Nanobody substitutions against a bacterial DNA replication protein

The target is a bacterial DNA replication protein with the sequence: MNSPKITQIPLDLGHRTAFGRENFLVTESNSEAVAWVDKWPAWPTPVTILYGPAASGKSHLLSVWCDKTNASSISPHVVADYSRTQLERKKITPVAVDRADFLIGDIEGERGLFHLYNAVKESGATMMMTSCVPPSELDFVLPDLASRLRAAQTVRINPPDDTLLSAVLVKLFADRQLKVSTDVIRYLVPRMERSLDAAVKLVSDADKLALSEKKGITVPLVRQILMKNLG

The starting nanobody, numbered sequentially along its chain, is: QVQLVESGGGLVQAGGSLRLSCAASGYISSTDIYGWFRQAPGKEREGVAAMRASGSATLYADSVKGRFTISRDKGKNTVYLQMDSLKPEDTATYYCAAINWRLPPERRRQWGQGTQVTVSS

The predicted pose of the binder on its target:
């Protein structure tokens, strides 16, 4: 059994190119975060921090927002350099920073992020950042940055729930034209790493093994994959 | 970080039983999976049994299904492998593992030192 609109499951998650909103499945684990992304450009404040643990899908949702907004996606490693060189342009597009928490605790990184924040706000643009924890749990060096980010809109995303993992597995097998029973999906979901990347790798591994042994994708076959992936 | 110490290995005759123990210490709340692996001389290390730290799911290699049982005592932070109906083919060094999928791939797995199990015919 899959959630509504199962045919709109996220595509290849190994690369962050060309993700569309239509390909992002909404479940209880991500519903608030997706609703917030869908409200853009009608955000009441210009800066949003999306937070959640590793493997929660926060980078994927950020990519969805970037696709919708045509945002400039900036690696935290280059935020300071970007702030010095790119902010001299007359127009500020929407801005995305994945794992902005990497900048916190480093004075140069915080200064870069502070300048970027101000430029975005002064231009009337919007900004989305991701973090593994909410701003209240970050140890800022700069008090001015701390006050800005702690006042920003925060939105949480949880790790993929069983419904999302089930739907993604069904879609990934179907995309490869592989017939898989519901029993295989039920076996995998409680036993796999709870991440969308793990689902992609698992389906790829199962495809390869089934081909090489000239067998269907069955519970015994996926059991071998699960055991191997643990080692 | 989690530290793992195995015990309970030894020599046993075919058809016999052993129970391996794995005492876990350190930051154990971060563990997603506990598992047992084994390595016979000249062979690659292979997975034997695994369980979610919560106990909600278990996984067994086909070669040991029905004979081995993985379990955990949360109060003692100890993981067990009950091995029944042992065969000479089960002879190997057995390793306990703790897996935290939230860590980078190179740090996800913590291993014990291993305990030898020898099954004589």
């Amino acid at each position: 059994m899959n959630s509504p609109k199962i045919t709109q499951i996220p595509l290849d998650l190994g690369h962050r190119t060309a993700f569309g909103r239509e390909n992002f499945l909404v479940t209880e684990s991500n519903s608030e975060a997706v609703a917030w992304v869908d409200k853009w450009p009608a955000w009441p404040t210009p800066v949003t921090i999306l937070y959640g643990p590793a493997a929660s899908g926060k980078s994927h949702l950020l990519s969805v927002w970037c696709d919708k907004t045509n945002a400039s996606s900036i690696s935290p490693h280059v935020v300071a350099d970007y702030s010095r060189t790119q902010l001299e342009r007359k127009k500020i597009t929407p801005v995305a920073v994945d794992r902005a928490d990497f900048l916190i605790g480093d004075i140069e990184g915080e200064r870069g992020l502070f300048h970027l924040y101000n430029a975005v706000k002064e231009s009337g643009a919007t900004m989305m950042m991701t973090s593994c924890v909410p701003p209240s749990e970050l140890d800022f060096v700069l008090p001015d940055l701390a006050s800005r980010l702690r006042a920003a809109q925060t939105v949480r995303i949880n790790p993929p729930d069983d419904t999302l993992l089930s739907a993604v597995l069904v879609k990934l097998f179907a995309d490869r034209q592989l017939k898989v029973s519901t029993d295989v999906i039920r076996y995998l979901v409680p036993r796999m790493e709870r991440s969308l990347d793990a689902a992609v790798k698992l389906v790829s591994d199962a495809d390869k093994l089934a081909l090489s042994e000239k067998k269907g994708i069955t519970v015994p076959l996926v059991r071998q994959i699960l055991m191997k992936n643990l080692g | 970080q989690v530290q793992l110490v195995e015990s309970g290995g030894g020599l046993v005759q075919a058809g016999g039983s052993l129970r391996l123990s794995c005492a876990a210490s350190g930051y154990i709340s971060s563990t997603d999976i506990y598992g047992w692996f084994r390595q016979a001389p000249g062979k690659e290390r292979e997975g034997v049994a695994a369980m979610r730290a919560s106990g909600s799911a278990t996984l067994y290699a086909d070669s040991v299904k029905g004979r081995f049982t993985i379990s955990r005592d949360k109060g003692k932070n100890t993981v067990y492998l009950q091995m029944d109906s042992l065969k000479p083919e089960d002879t190997a060094t057995y390793y306990c593992a703790a897996i935290n999928w939230r860590l980078p791939p190179e740090r996800r797995r913590q291993w014990g030192q291993g305990t030898q199990v020898t099954v004589s015919s």

All structures and binding outcomes described here are computed predictions, not measurements.

The first variant sets Ile28Thr and Ser54Asp against the starting nanobody, and predicted binding favors the variant. Neither position, in CDR1 and CDR2 respectively, holds a lasting target contact before or after. Elsewhere, binder Ile33 settles against target Leu230, while binder Arg52 loses its hydrogen bonds to the backbone of target Pro190 and Met192. These changes do not clearly explain the gain. Both substitutions are kept in the parent sequence, the best design so far, on which subsequent variants are built.

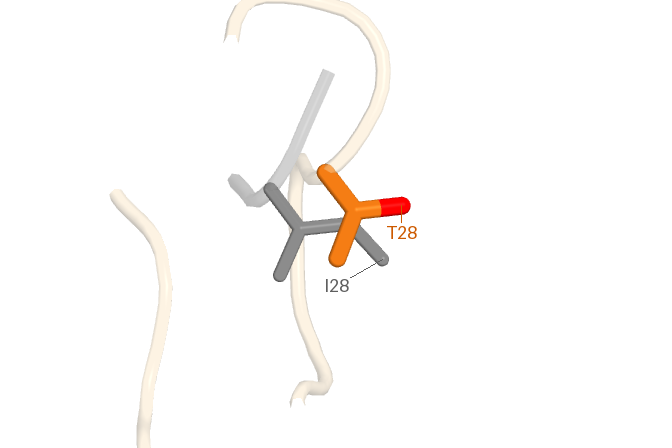
Ile28Thr, with no target residue near enough to draw; close-ups show the old side chain in gray, the new one in orange and target residues in blue. In every panel, a dashed line is a polar contact in that particular model; some don't hold up in repeat predictions, and the text doesn't count them.

Trp101Leu with Arg109Gln, both in CDR3, counts as a loss for predicted binding. Leu101 still lies against target Glu193 but lacks the tryptophan's contact with target Met192. Gln109 keeps a hydrogen bond to the target backbone at Leu230 and loses the one at Asn229. Binder Arg52 recovers its hydrogen bonds, but the reduced reach of one or both new side chains may outweigh that.

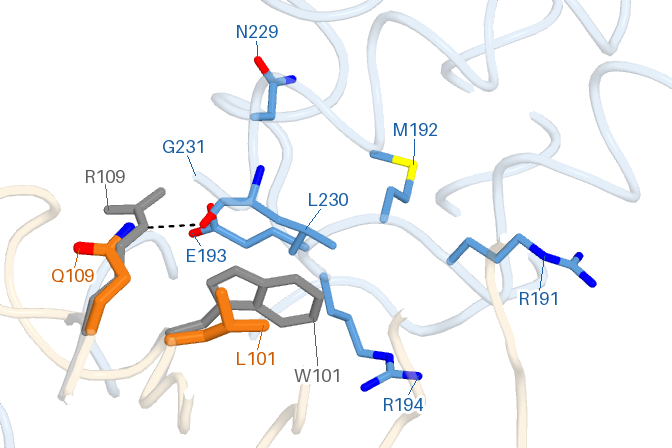
Trp101Leu and Arg109Gln beside target Met192, Glu193, Asn229 and Leu230.

Carrying Trp101Lys and Arg109Tyr, the nanobody is predicted to fall far short of the parent sequence. It cannot be placed reliably on the target, so its contacts are unknown. Removing both the tryptophan's broad packing surface and the arginine's hydrogen-bonding group may leave CDR3 poorly anchored.

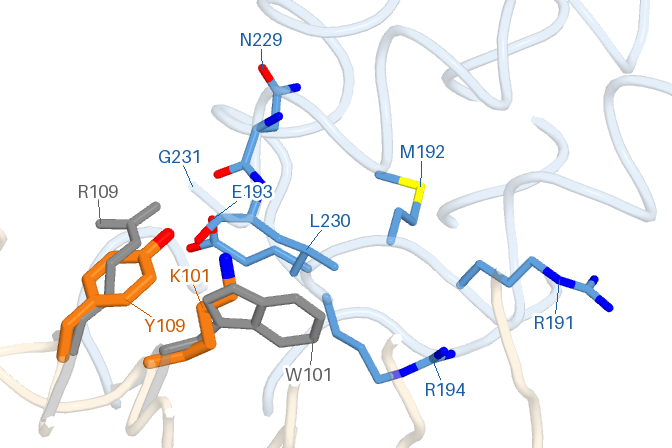
Trp101Lys and Arg109Tyr laid onto the earlier pose, near target Met192, Glu193, Asn229 and Leu230.

For Asp32Arg in CDR1 with Glu106Pro in CDR3, the computed binding outlook is strongly negative. Neither position engages the target steadily in either form, yet the nanobody shifts. Binder Ile99 leaves target Leu230, and the salt bridge from binder Arg108 to target Glu193 breaks. The effect seems indirect, perhaps because proline restricts the shape of the loop.

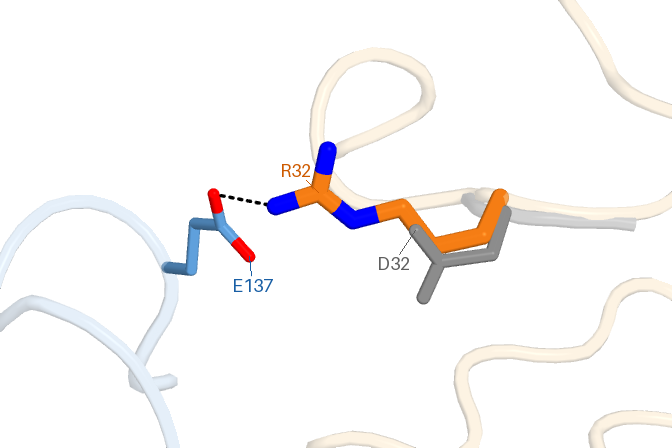
Asp32Arg near target Glu137, with the old binder laid onto the new pose.

When Arg52Pro and Thr58Val in CDR2 are compared with the parent sequence, the parent has a large predicted advantage. Proline removes a positive charge that sits close to target Arg194, but offers no stable contact of its own. Val58 only grazes target Arg191, to which Thr58 makes a backbone hydrogen bond, and the pose moves. A disturbed CDR2 backbone could cost more than the relief from repulsion is worth.

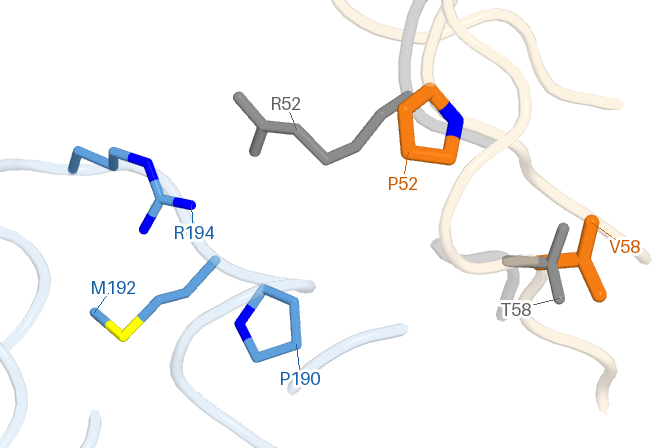
Arg52Pro and Thr58Val with target Pro190, Met192 and Arg194.

Ala57Gly with Leu59Phe, also in CDR2, amounts to a heavy loss in modelled binding. In the parent sequence, Ala57 rests on target Pro190, and Leu59 fits among target Tyr187, Arg223, Leu226 and Met227. The variant yields no trustworthy placement. Glycine removes a methyl group and loosens the backbone, while phenylalanine adds a rigid ring, and either could be responsible.

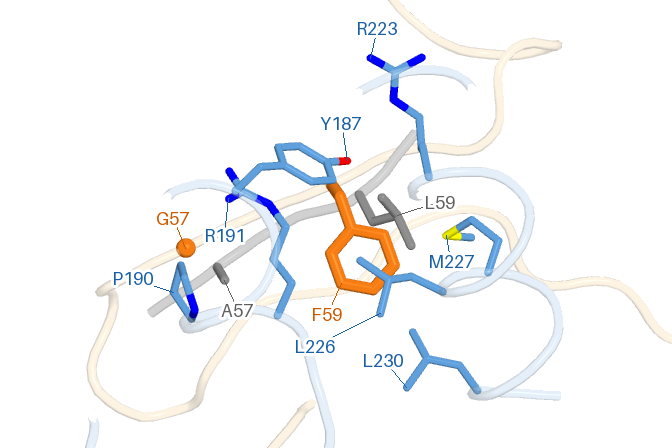
Ala57Gly and Leu59Phe with target Tyr187, Pro190, Arg223, Leu226 and Met227.

With Leu59Ile in CDR2 and Arg108Lys in CDR3, the nanobody is expected to bind about as well as the parent sequence. Ile59 loses target Tyr187 but stays against target Arg223, Leu226 and Met227, and Lys108 preserves the salt bridge to target Glu193. Each substitution retains the original chemistry, which probably explains the tolerance. Neither is carried forward.

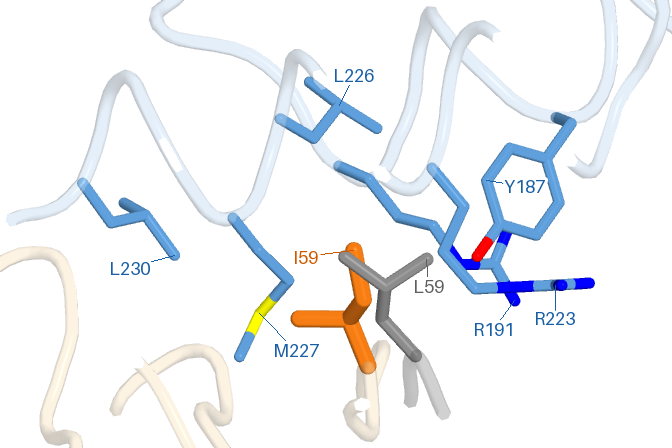
Leu59Ile among target Tyr187, Arg223, Leu226 and Met227.

The predicted outlook for Ala57Ser with Thr58Ser is roughly neutral. Ser57 stays against target Pro190 and adds a hydrogen bond to its backbone, as does binder Arg52. Ser58 retains the backbone hydrogen bond to target Arg191. New hydrogen bonds often do little more than replace bonds to water, which may be the case here. The parent sequence is unchanged.

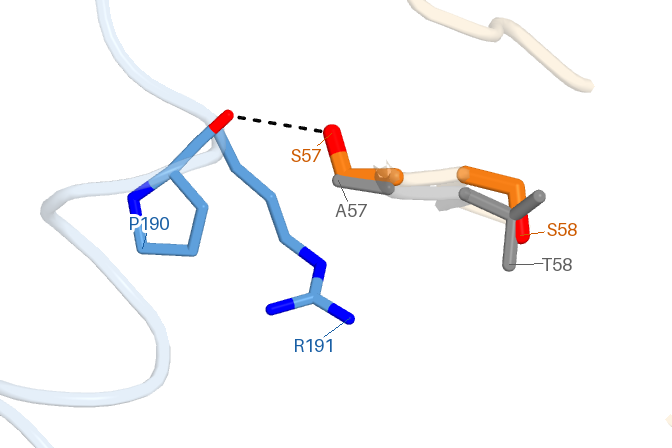
Ala57Ser and Thr58Ser beside target Pro190 and Arg191.

Between the CDR2 variant Ala50Met plus Leu59Phe and the parent sequence, computed binding favors the parent. Ala50 only brushes target Leu230, whereas methionine presses against it and target Met227. Phe59 keeps target Leu226 and Met227 but trades target Tyr187 and Arg223 for Arg191 and Leu230. Both variants containing Phe59 fare poorly, suggesting that an aliphatic side chain suits this patch better, although neither isolates the substitution.

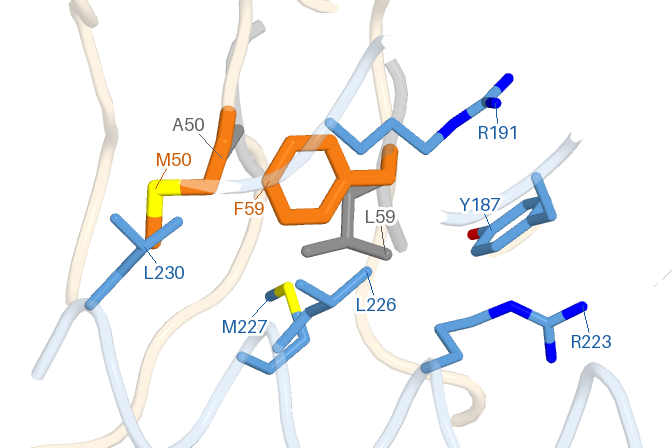
Ala50Met and Leu59Phe with target Tyr187, Arg191, Arg223, Leu226, Met227 and Leu230.

Leu59Ile with Ile99Glu is a large setback for predicted binding. No dependable pose emerges. Since Ile59 is tolerated alongside Lys108, suspicion falls on CDR3 position 99, where isoleucine lies against target Leu230. Glutamate there would bring a charge onto a nonpolar surface.

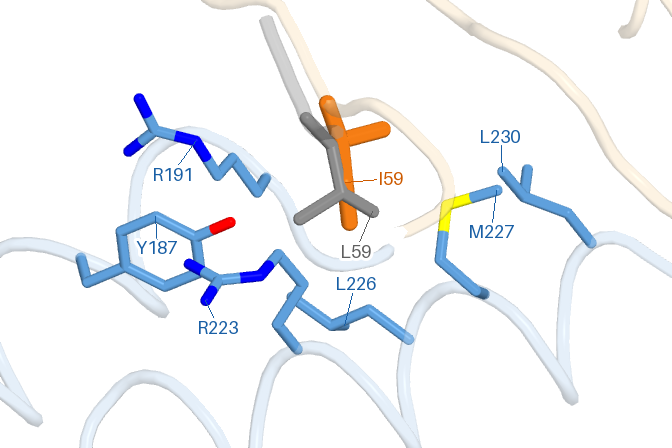
Leu59Ile with target Tyr187, Arg223, Leu226, Met227 and Leu230.

The nanobody bearing Ile33Phe in CDR1 and Arg52Met in CDR2 is modelled to bind far less well than the parent sequence. Phe33 keeps the contact with target Leu230, while Met52 removes the charge near target Arg194 and only skims target Pro190. The pose changes, bringing binder Ala57 onto target Arg191 and binder Arg102 onto target Pro53. Either the larger ring or the missing arginine might drive that movement.

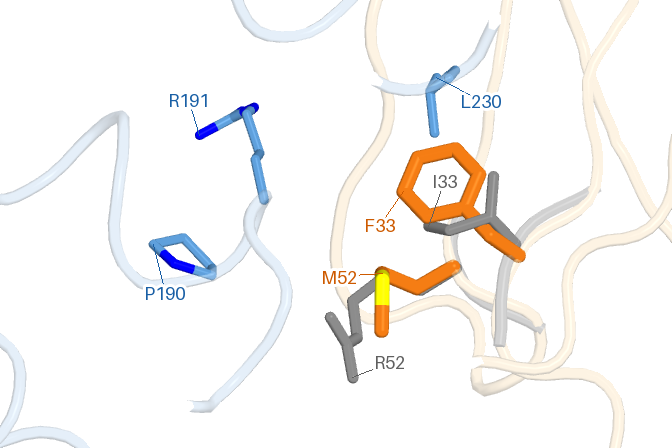
Ile33Phe and Arg52Met with target Pro190, Arg191 and Leu230, the old binder laid onto the new pose.

For Arg52Ile with Arg108Lys, the expected effect on binding is negative. Lys108 again pairs with target Glu193, but Ile52 makes only glancing contact with target Pro190 and Arg191. The nanobody moves, and its Ala57 comes off target Pro190. Every variant replacing Arg52 shifts and fares worse, so this arginine may help position CDR2 despite the like charge nearby.

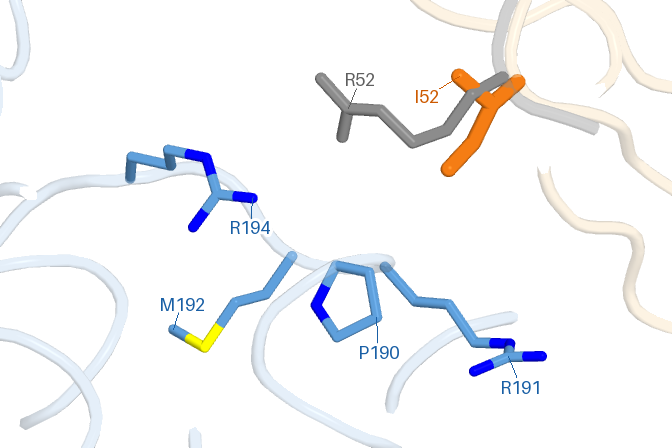
Arg52Ile near target Pro190, Arg191, Met192 and Arg194.

Set against the parent sequence, Asp32Arg with Trp101Tyr is at a large predicted disadvantage. Arg32 finds no steady partner, and Tyr101 keeps target Glu193 but loses target Met192. In the altered pose, binder Ala50 and Leu59 replace Ile33 and Ile99 against target Leu230. Binder Arg52 regains a hydrogen bond to target Pro190, but binder Arg108 loses its salt bridge. The exchanges appear to cost more than they return.

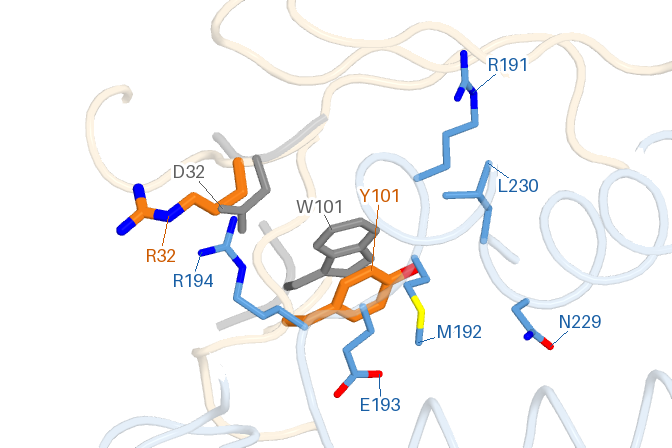
Asp32Arg and Trp101Tyr with target Met192, Glu193 and Leu230.

Asp32Arg with Trp101Leu is a large win for predicted binding, and becomes the parent sequence. The pose shifts, and Arg32 now forms a salt bridge with target Glu137. Binder Gln1 gains a backbone hydrogen bond to target Asp139, while binder Tyr27 lies against target Ser136 and hydrogen-bonds to its backbone. Leu101 only lightly meets target Glu193, Asn229 and Leu230, and the binder gives up both the Ala57 packing and the Arg108 salt bridge.

This variant differs from the preceding one only at position 101, so with Arg32 present, leucine is strongly favored over tyrosine. Yet each of the two substitutions also appears in unsuccessful combinations. A plausible reading is that they cooperate, with the smaller side chain at 101 letting CDR1 reach the target's acidic patch.

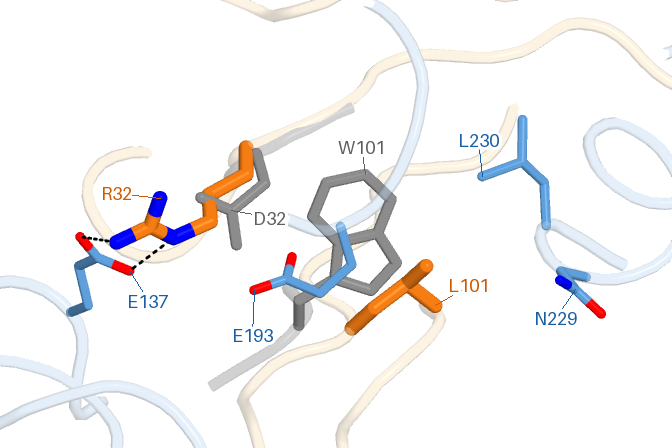
Asp32Arg and Trp101Leu with target Glu137, Glu193, Asn229 and Leu230, the old binder laid onto the new pose.

Carrying Arg32Asp and Tyr34Phe in CDR1, the nanobody is predicted to trail the new parent sequence by a wide margin. Position 34 has no lasting target contact either way. The salt bridge to target Glu137 disappears, the pose moves, and binder Gln1 and Tyr27 lose their hold on target Asp139 and Ser136. Binder Arg108 rejoins target Glu193, and binder Arg52 again sits near target Arg194. This suggests that Arg32 sustains the favored pose, though a contribution from Tyr34Phe cannot be excluded.

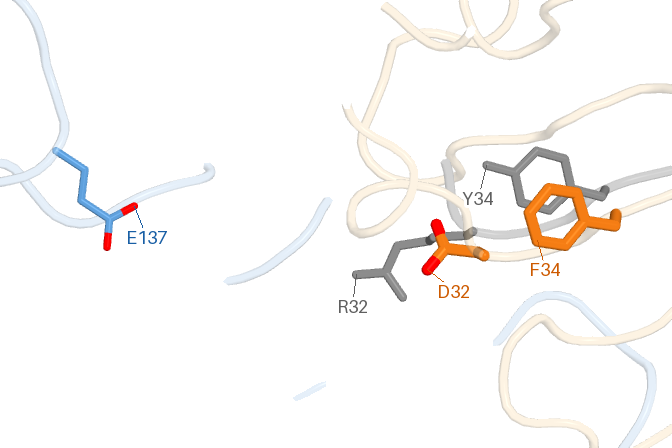
Arg32Asp and Tyr34Phe near target Glu137.

The best design overall carries Ile28Thr, Asp32Arg, Ser54Asp and Trp101Leu. It has a confidently modelled interface and is predicted to bind far better than the starting nanobody. Its sequence is: QVQLVESGGGLVQAGGSLRLSCAASGYTSSTRIYGWFRQAPGKEREGVAAMRADGSATLYADSVKGRFTISRDKGKNTVYLQMDSLKPEDTATYYCAAINLRLPPERRRQWGQGTQVTVSS

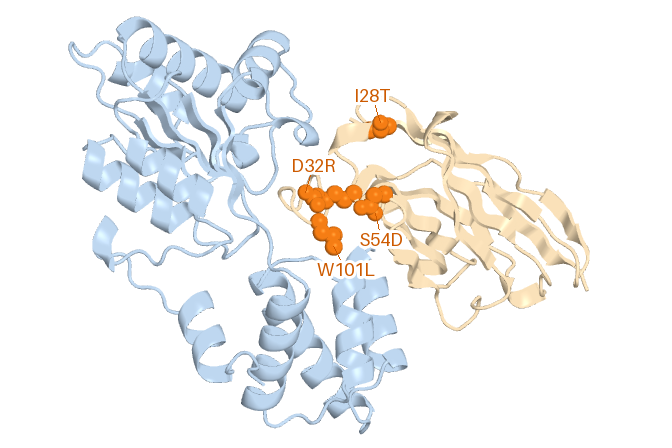
The final complex, with the target in pale blue, the binder in pale orange and side chains that differ from the start as orange spheres.

The predictions favor a binder that covers the target's nonpolar C-terminal patch while reaching its acidic residues. Binder Ile33, Phe37 and Ile99 supply hydrophobic surface around target Leu230, and leucine or isoleucine at binder position 59 suits target Leu226 and Met227. Arginine at binder position 32, together with leucine at 101, engages target Glu137, with binder Tyr27 and Asn100 adding hydrogen bonds in that region. Further salt bridges, not probed by substitution, join binder Arg102 to target Glu193 and binder Asp62 to target Arg223. Binder Arg52 and Arg109 provide long hydrogen-bond donors for the target backbone, and in the earlier pose serines are tolerated at binder positions 57 and 58.

Because the substitutions come in pairs, what to avoid is less certain. The predictions disfavor variants that replace binder Arg52 or Arg109, put a charge at 99, add phenylalanine at 33 or 59, introduce proline at 106, or combine Arg32 with an aromatic residue at 101.